Side-chain swaps in a nanobody against a SnoaL-like protein

The nanobody covers a surface of a SnoaL-like protein from Pseudonocardiaceae where a helix, several strands and neighboring loops meet. Leucine, alanine, proline and aromatic side chains lie there alongside histidines and arginines.

Target sequence: MVDPTRERPSASEVSDRIALRELVDSYAHVLDNRLQKQFGTLFCAEGRLVVPHPAGGDRPKLVFDGGDGWARAFALLAPFTATVHFVGNHLVSISGDDATGETYCLAHELYDHDGAGRMSVRCVRYTDTYLRVADKWFFHTRELTTAWISDQALIPSRPVPFRSV

Starting nanobody sequence: QVQLVESGGGLVQVGGSLRLSCVVSGSISSFLTIGWYRQAPGKRREMVADITIGDIINYAGSVKGRFTISRDNAKKTSYLQMNNVKPEDTGVYYCRLDGPRVYWGQGTQVTVSS

A model of the two together, with the target as the first chain:
Amino acid sequence: MVDPTRERPSASEVSDRIALRELVDSYAHVLDNRLQKQFGTLFCAEGRLVVPHPAGGDRPKLVFDGGDGWARAFALLAPFTATVHFVGNHLVSISGDDATGETYCLAHELYDHDGAGRMSVRCVRYTDTYLRVADKWFFHTRELTTAWISDQALIPSRPVPFRSV
Amino acid sequence: QVQLVESGGGLVQVGGSLRLSCVVSGSISSFLTIGWYRQAPGKRREMVADITIGDIINYAGSVKGRFTISRDNAKKTSYLQMNNVKPEDTGVYYCRLDGPRVYWGQGTQVTVSS
């Protein structure tokens, strides 16, 4: 929980907050550039990703973790020709080597439908726990909640995918 | 156009078996979830089974252990194997495809007779 009356943060706390923001940005970057081999490295050893079932309804959320789990999570991107996960509103509470937080995401998901381009925009809330191990922050649990989805036509053009450098 | 066509429905005796098929046709390169729903007369349509990319399977409690969902990606087909059928399994069975969009088939009737 953010405390607007808090004192000036220490240099160590500033470093942690920057690292945690970079971690959430890295998650979006890894997905959008299809860096599958790097995905699991964002999570600690016991790390978990919890996502809504694609078909919705009363189905339990999908849970992905180590081993083949990260590749199976990445398969959820398969229908999309391109994605942009635009993240913001990152609020974090840090306690020693543990942290909890929230991140908003507008997930732009492009796909082809009957020869025409379309875009879904999924409003997602991430609820996260984080763990610092050997001076590096990782996701411990990242849980997604979808608030709403919109869908629209695209102007006929070829999107420019983001590339890893 | 993307189309889903169910087949394999019909009359089956209590305790018997039936296999439903759903063939996906049209311009679609991939999907997240394909599944089966059913609707009995006077009741709401309910999920029976689905299979999600990455081979994650979910069953309704009422069919777990009796029904098996599978898919053949090369044939763009999902199967629902119905074993040890009961009178409450009677209804119209619909195939549903979830990806960026949702598609439904027109349904196939299953009638369980005593």

Nothing here has been measured in the laboratory: all structures and effects on binding are computed. Each candidate is made from the best design so far, called the baseline, and compared with it.

1. The first candidate combines S30F in CDR1 with G54T and I56R in CDR2. In the baseline, S30 rests on target P79, G54 grazes target R72, and I56 lies against target L62 and F64. My prediction is that these swaps greatly weaken binding. The candidate cannot be placed reliably on the target. A charge beside nonpolar strand residues may be costly, but no single swap can be blamed.

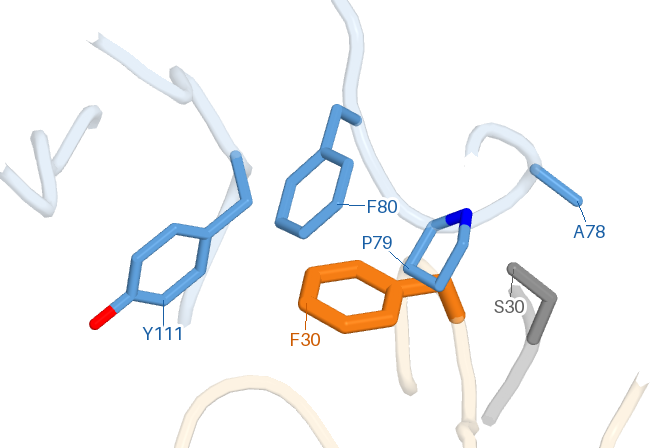
S30F, overlaid on the baseline pose near target A78, P79, F80 and Y111, with the old side chain gray, the new one orange and target residues blue. Only one of the repeated predictions is pictured each time, with dashes for its possible hydrogen bonds; only those that persist from model to model count as bonds in the text.

2. Next come L32Q in CDR1 and T52S and N58V in CDR2. L32 contacts target P54, L76 and P79; T52 hydrogen-bonds to target H53 and touches P54; N58 brushes target P60. According to the prediction, this variant binds worse than the baseline. Q32 keeps its neighbors and adds a hydrogen bond to the target L76 backbone, S52 keeps its hydrogen bond but loses target P54, and V58 remains peripheral. The added polar bond may not repay the loss of nonpolar surface.

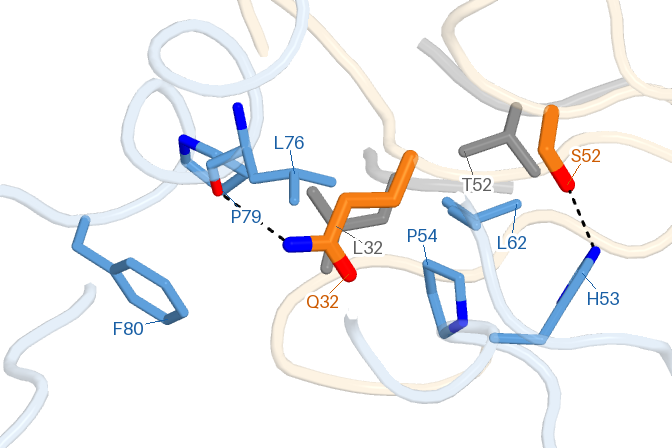
L32Q and T52S with target H53, P54, L76 and P79.

3. G99N adds a side chain at a CDR3 position that has no consistent target contact. The binder bearing it is expected to engage the target less tightly than the baseline does. N99 only skims target P79, so glycine may matter for the backbone shapes it permits, especially as neighboring P100 of the binder loses its contact with that same proline.

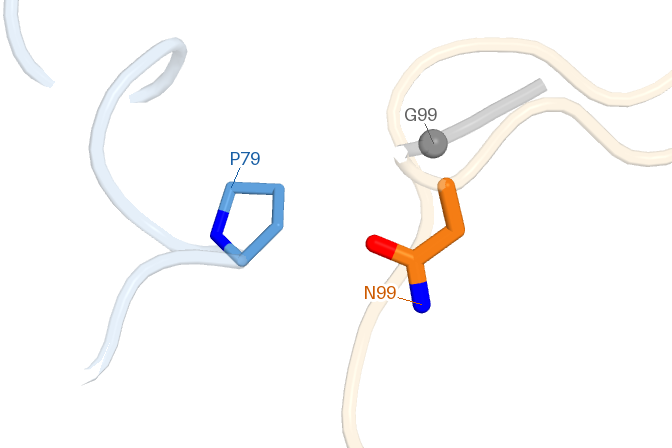
G99N beside target P79.

4. This candidate carries G54S and D55V in CDR2 and R96G in CDR3. G54 lies just within reach of target R72, D55 has no regular partner, and R96 hydrogen-bonds to the backbone of target A55. I expect the combination to weaken binding greatly. No dependable binding arrangement emerges. Removing the hydrogen bond or reshaping CDR2 could each be responsible.

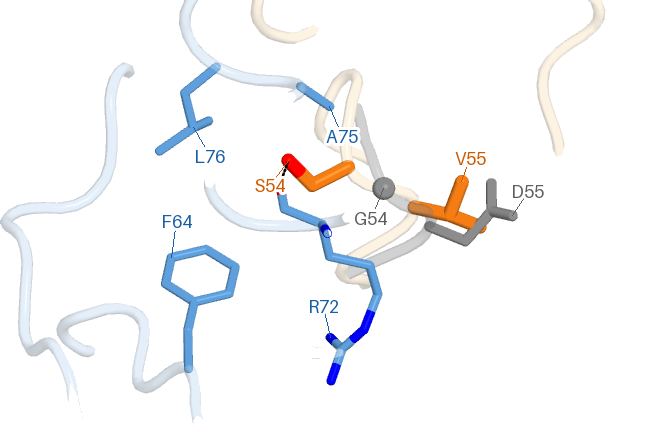
G54S and D55V near target F64, R72, A75 and L76.

5. P100I replaces the CDR3 proline that nestles against target P79, F80 and Y111. The prediction has this variant binding far worse than the baseline. Its position on the target is uncertain. Proline probably supplies both a constrained backbone and a compact ring suited to aromatic neighbors, and isoleucine offers neither.

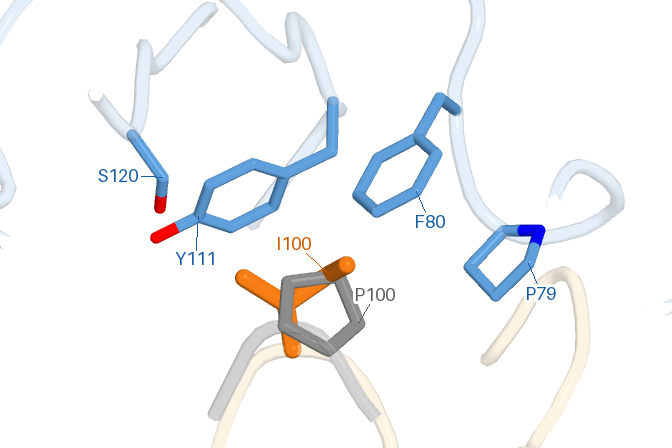
P100I with target P79, F80, Y111 and S120.

6. D50V in CDR2 accompanies P100N and Y103L in CDR3. D50 forms a salt bridge with target R59, P100 meets target P79, F80 and Y111, and Y103 touches and hydrogen-bonds to target H113. The binder bearing these swaps is predicted to hold the target far less tightly than the baseline does. There is no trustworthy model of the complex, and with several interactions altered together, their costs cannot be separated.

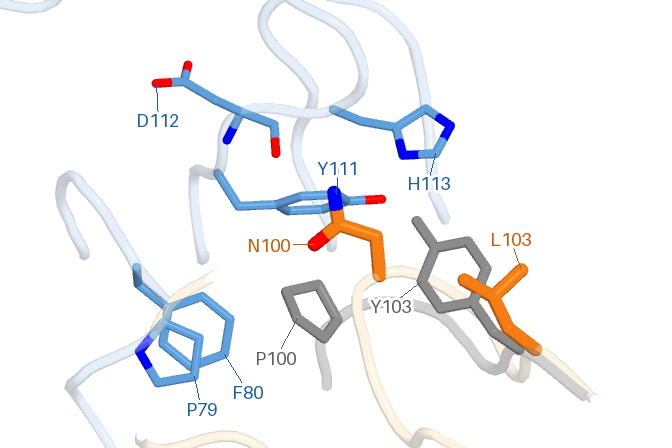
P100N and Y103L, overlaid on the baseline pose near target P79, F80, Y111 and H113.

7. D55W puts a large aromatic group in place of a CDR2 aspartate that makes no lasting target contact. My expectation is that it sharply weakens binding. The candidate finds no well-defined position, so contacts cannot explain the result. The aspartate may support the loop's shape or complement the charge of nearby target R72.

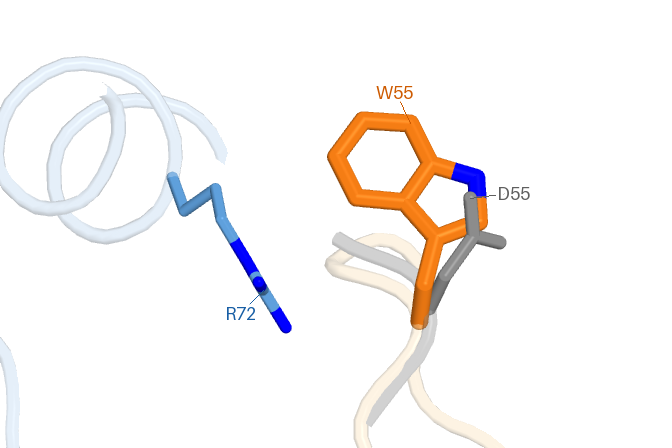
D55W, overlaid on the baseline pose beside target R72.

8. R101P alters a CDR3 arginine that touches target Y111 and H113, forms a salt bridge with target D151, and sits near the like charge of target R118. By the prediction, this variant binds about as well as the baseline, and it is not adopted. P101 keeps the ring contacts but gives up both the attraction and the repulsion, which may roughly cancel. Elsewhere, binder T52 and R96 lose hydrogen bonds while CDR1 gains packing.

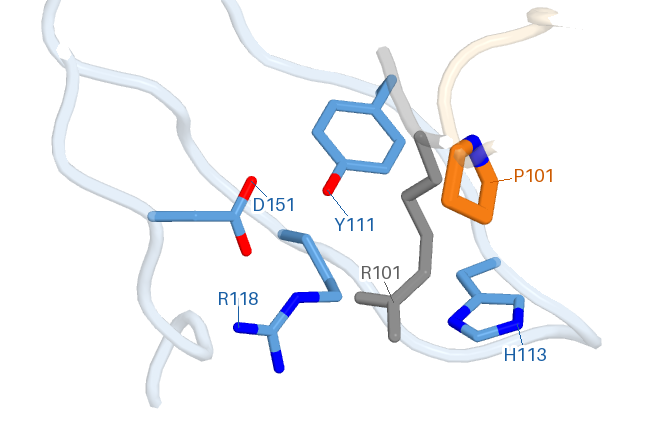
R101P with target Y111, H113, R118 and D151.

9. I53F enlarges the CDR2 residue that leans on A75 and L76 of the target helix. The binder bearing it is computed to engage the target much less tightly than the baseline, which is still the starting design. Its placement is unreliable, but a rigid aromatic ring may simply be too bulky beside the helix.

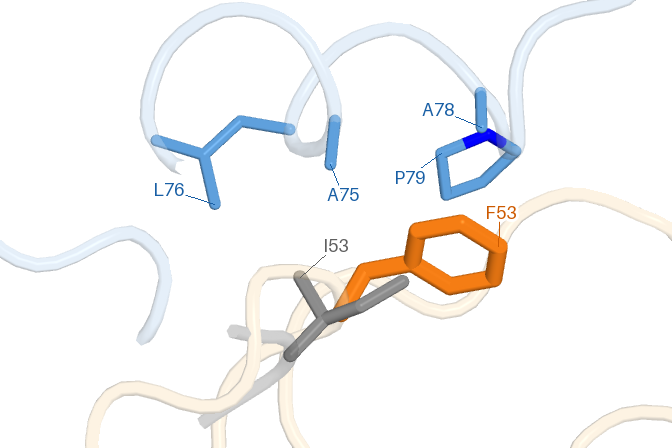
I53F near target A75, L76, A78 and P79.

10. S30T and T33L in CDR1 come with T52V in CDR2. S30 touches target P79, T33 touches target A55, and T52 contacts target P54 while hydrogen-bonding to H53. My prediction is that these swaps strengthen binding, and the candidate becomes the baseline. T30 now meets target A78, L33 covers target A55, and V52 lies against target H53 and P54 without the hydrogen bond. Binder I53 gains target F64, while binder I56 loses its strand contacts. More nonpolar surface against the target loop plausibly helps, though the credit belongs to the group.

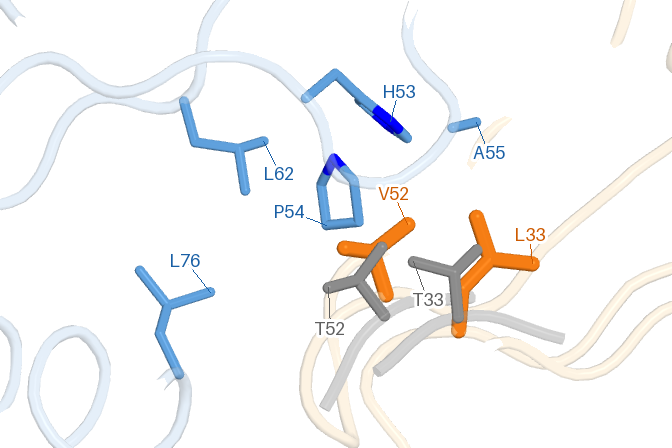
T52V and T33L with target H53, P54 and A55.

11. I53L moves the branch point of a side chain that now contacts target L62, F64 and L76. According to the prediction, the variant binds better than the baseline, so the swap is kept. L53 touches target F64, A75 and L76, and binder I56 regains target L62, although binder R101 loses its salt bridge. Leucine seems to fit between helix and strand without the bulk of phenylalanine.

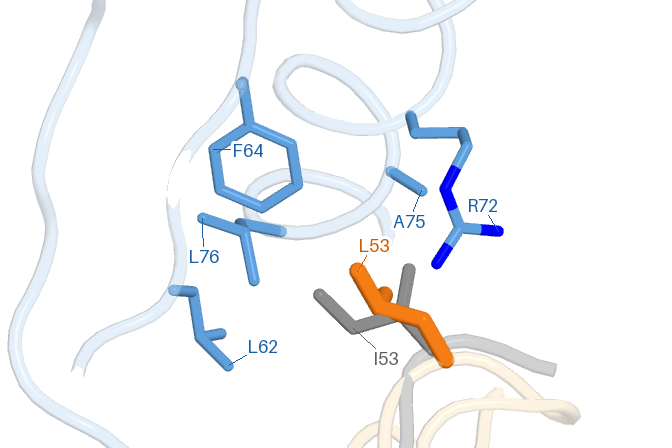
I53L among target L62, F64, A75 and L76.

12. P100F offers an aromatic ring to target P79, F80 and Y111, the proline's partners. The binder bearing it is predicted to engage the target far less tightly than the baseline does. F100 retains target P79 and Y111 but loses F80, and binder T30 parts from target P79. As with isoleucine, hydrophobicity apparently cannot substitute for proline's shape.

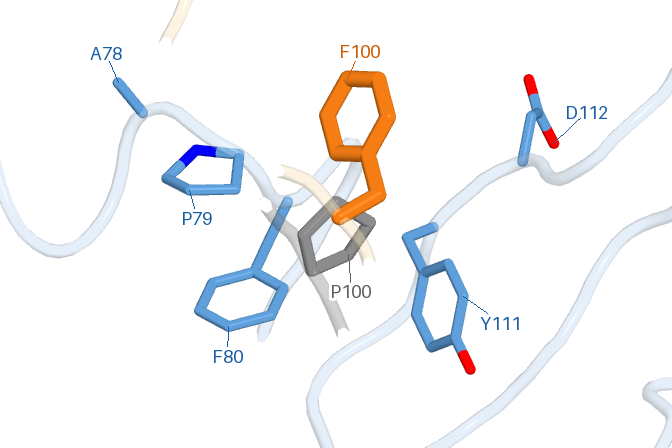
P100F with target P79, F80 and Y111.

13. I56V shortens a CDR2 side chain resting on target L62. I expect it to leave binding essentially unchanged, and the baseline keeps isoleucine. V56 still reaches target L62, suggesting that the extra carbon contributes little.

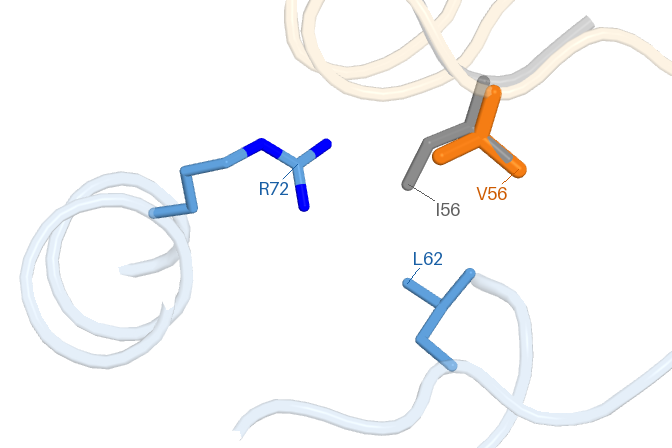
I56V near target L62 and R72.

14. N58S trims a CDR2 residue in only glancing contact with target H53 and P60. The prediction has this variant binding better than the baseline, which it replaces. S58 just brushes target R59, while binder framework residues Y37 and M47 lose their contacts with that arginine and binder V52 loses target H53. These contacts do not explain the gain.

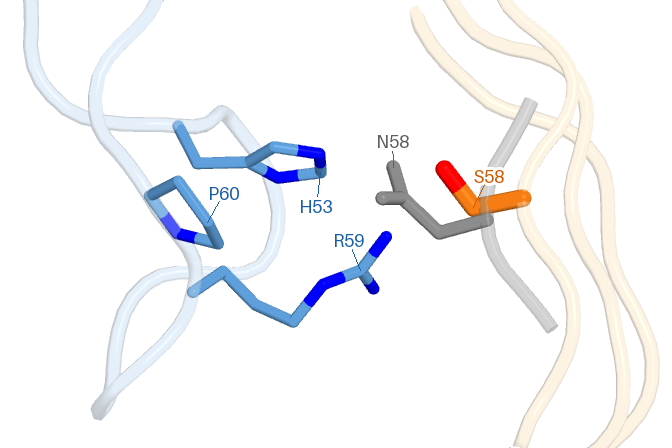
N58S with target H53, R59 and P60.

15. L53K introduces a charge where leucine lies against target F64 and L76. The binder bearing it is expected to hold the target less tightly than the baseline does, so leucine stays. K53 touches target A75 instead, and binder I56 picks up target L62 and F64. A baseline salt bridge between binder D55 and target R72 also disappears. Lysine probably suits this nonpolar patch poorly.

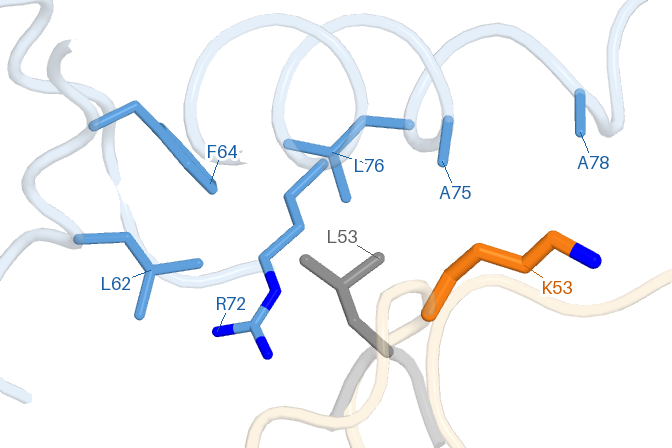
L53K among target F64, R72, A75 and L76.

The best design is candidate 14, which carries S30T, T33L, T52V, I53L and N58S. Its interface is modelled with confidence, and it is predicted to bind far better than the starting nanobody.

Final sequence: QVQLVESGGGLVQVGGSLRLSCVVSGSISTFLLIGWYRQAPGKRREMVADIVLGDIISYAGSVKGRFTISRDNAKKTSYLQMNNVKPEDTGVYYCRLDGPRVYWGQGTQVTVSS

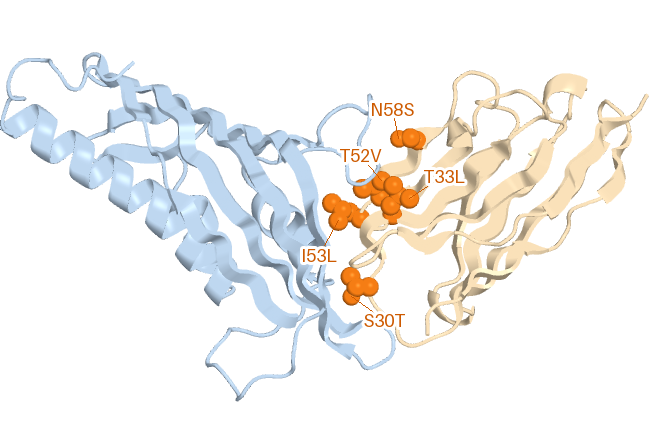
The final complex, with the target pale blue, the binder pale orange and side chains that differ from the start as orange spheres.

The predictions favor a binder that covers this target's nonpolar surface with aliphatic side chains of moderate size. Binder L53 meets target F64 and L76, and binder L32 meets target L76 and P79. Binder L33 and V52 cover target A55 and P54, and are favored as a set with T30, which rests on target A78 and P79. In CDR3, the preference is for glycine at 99 and proline at 100, the latter against target P79, F80 and Y111.

Around this core, the favored design pairs binder D50 and D55 with target R59 and R72 and has a small serine at 58. Binder position 56 tolerates valine, and 101 tolerates proline. The swaps to avoid are phenylalanine or lysine at 53, tryptophan at 55, asparagine at 99, and larger hydrophobic residues in place of the proline at 100.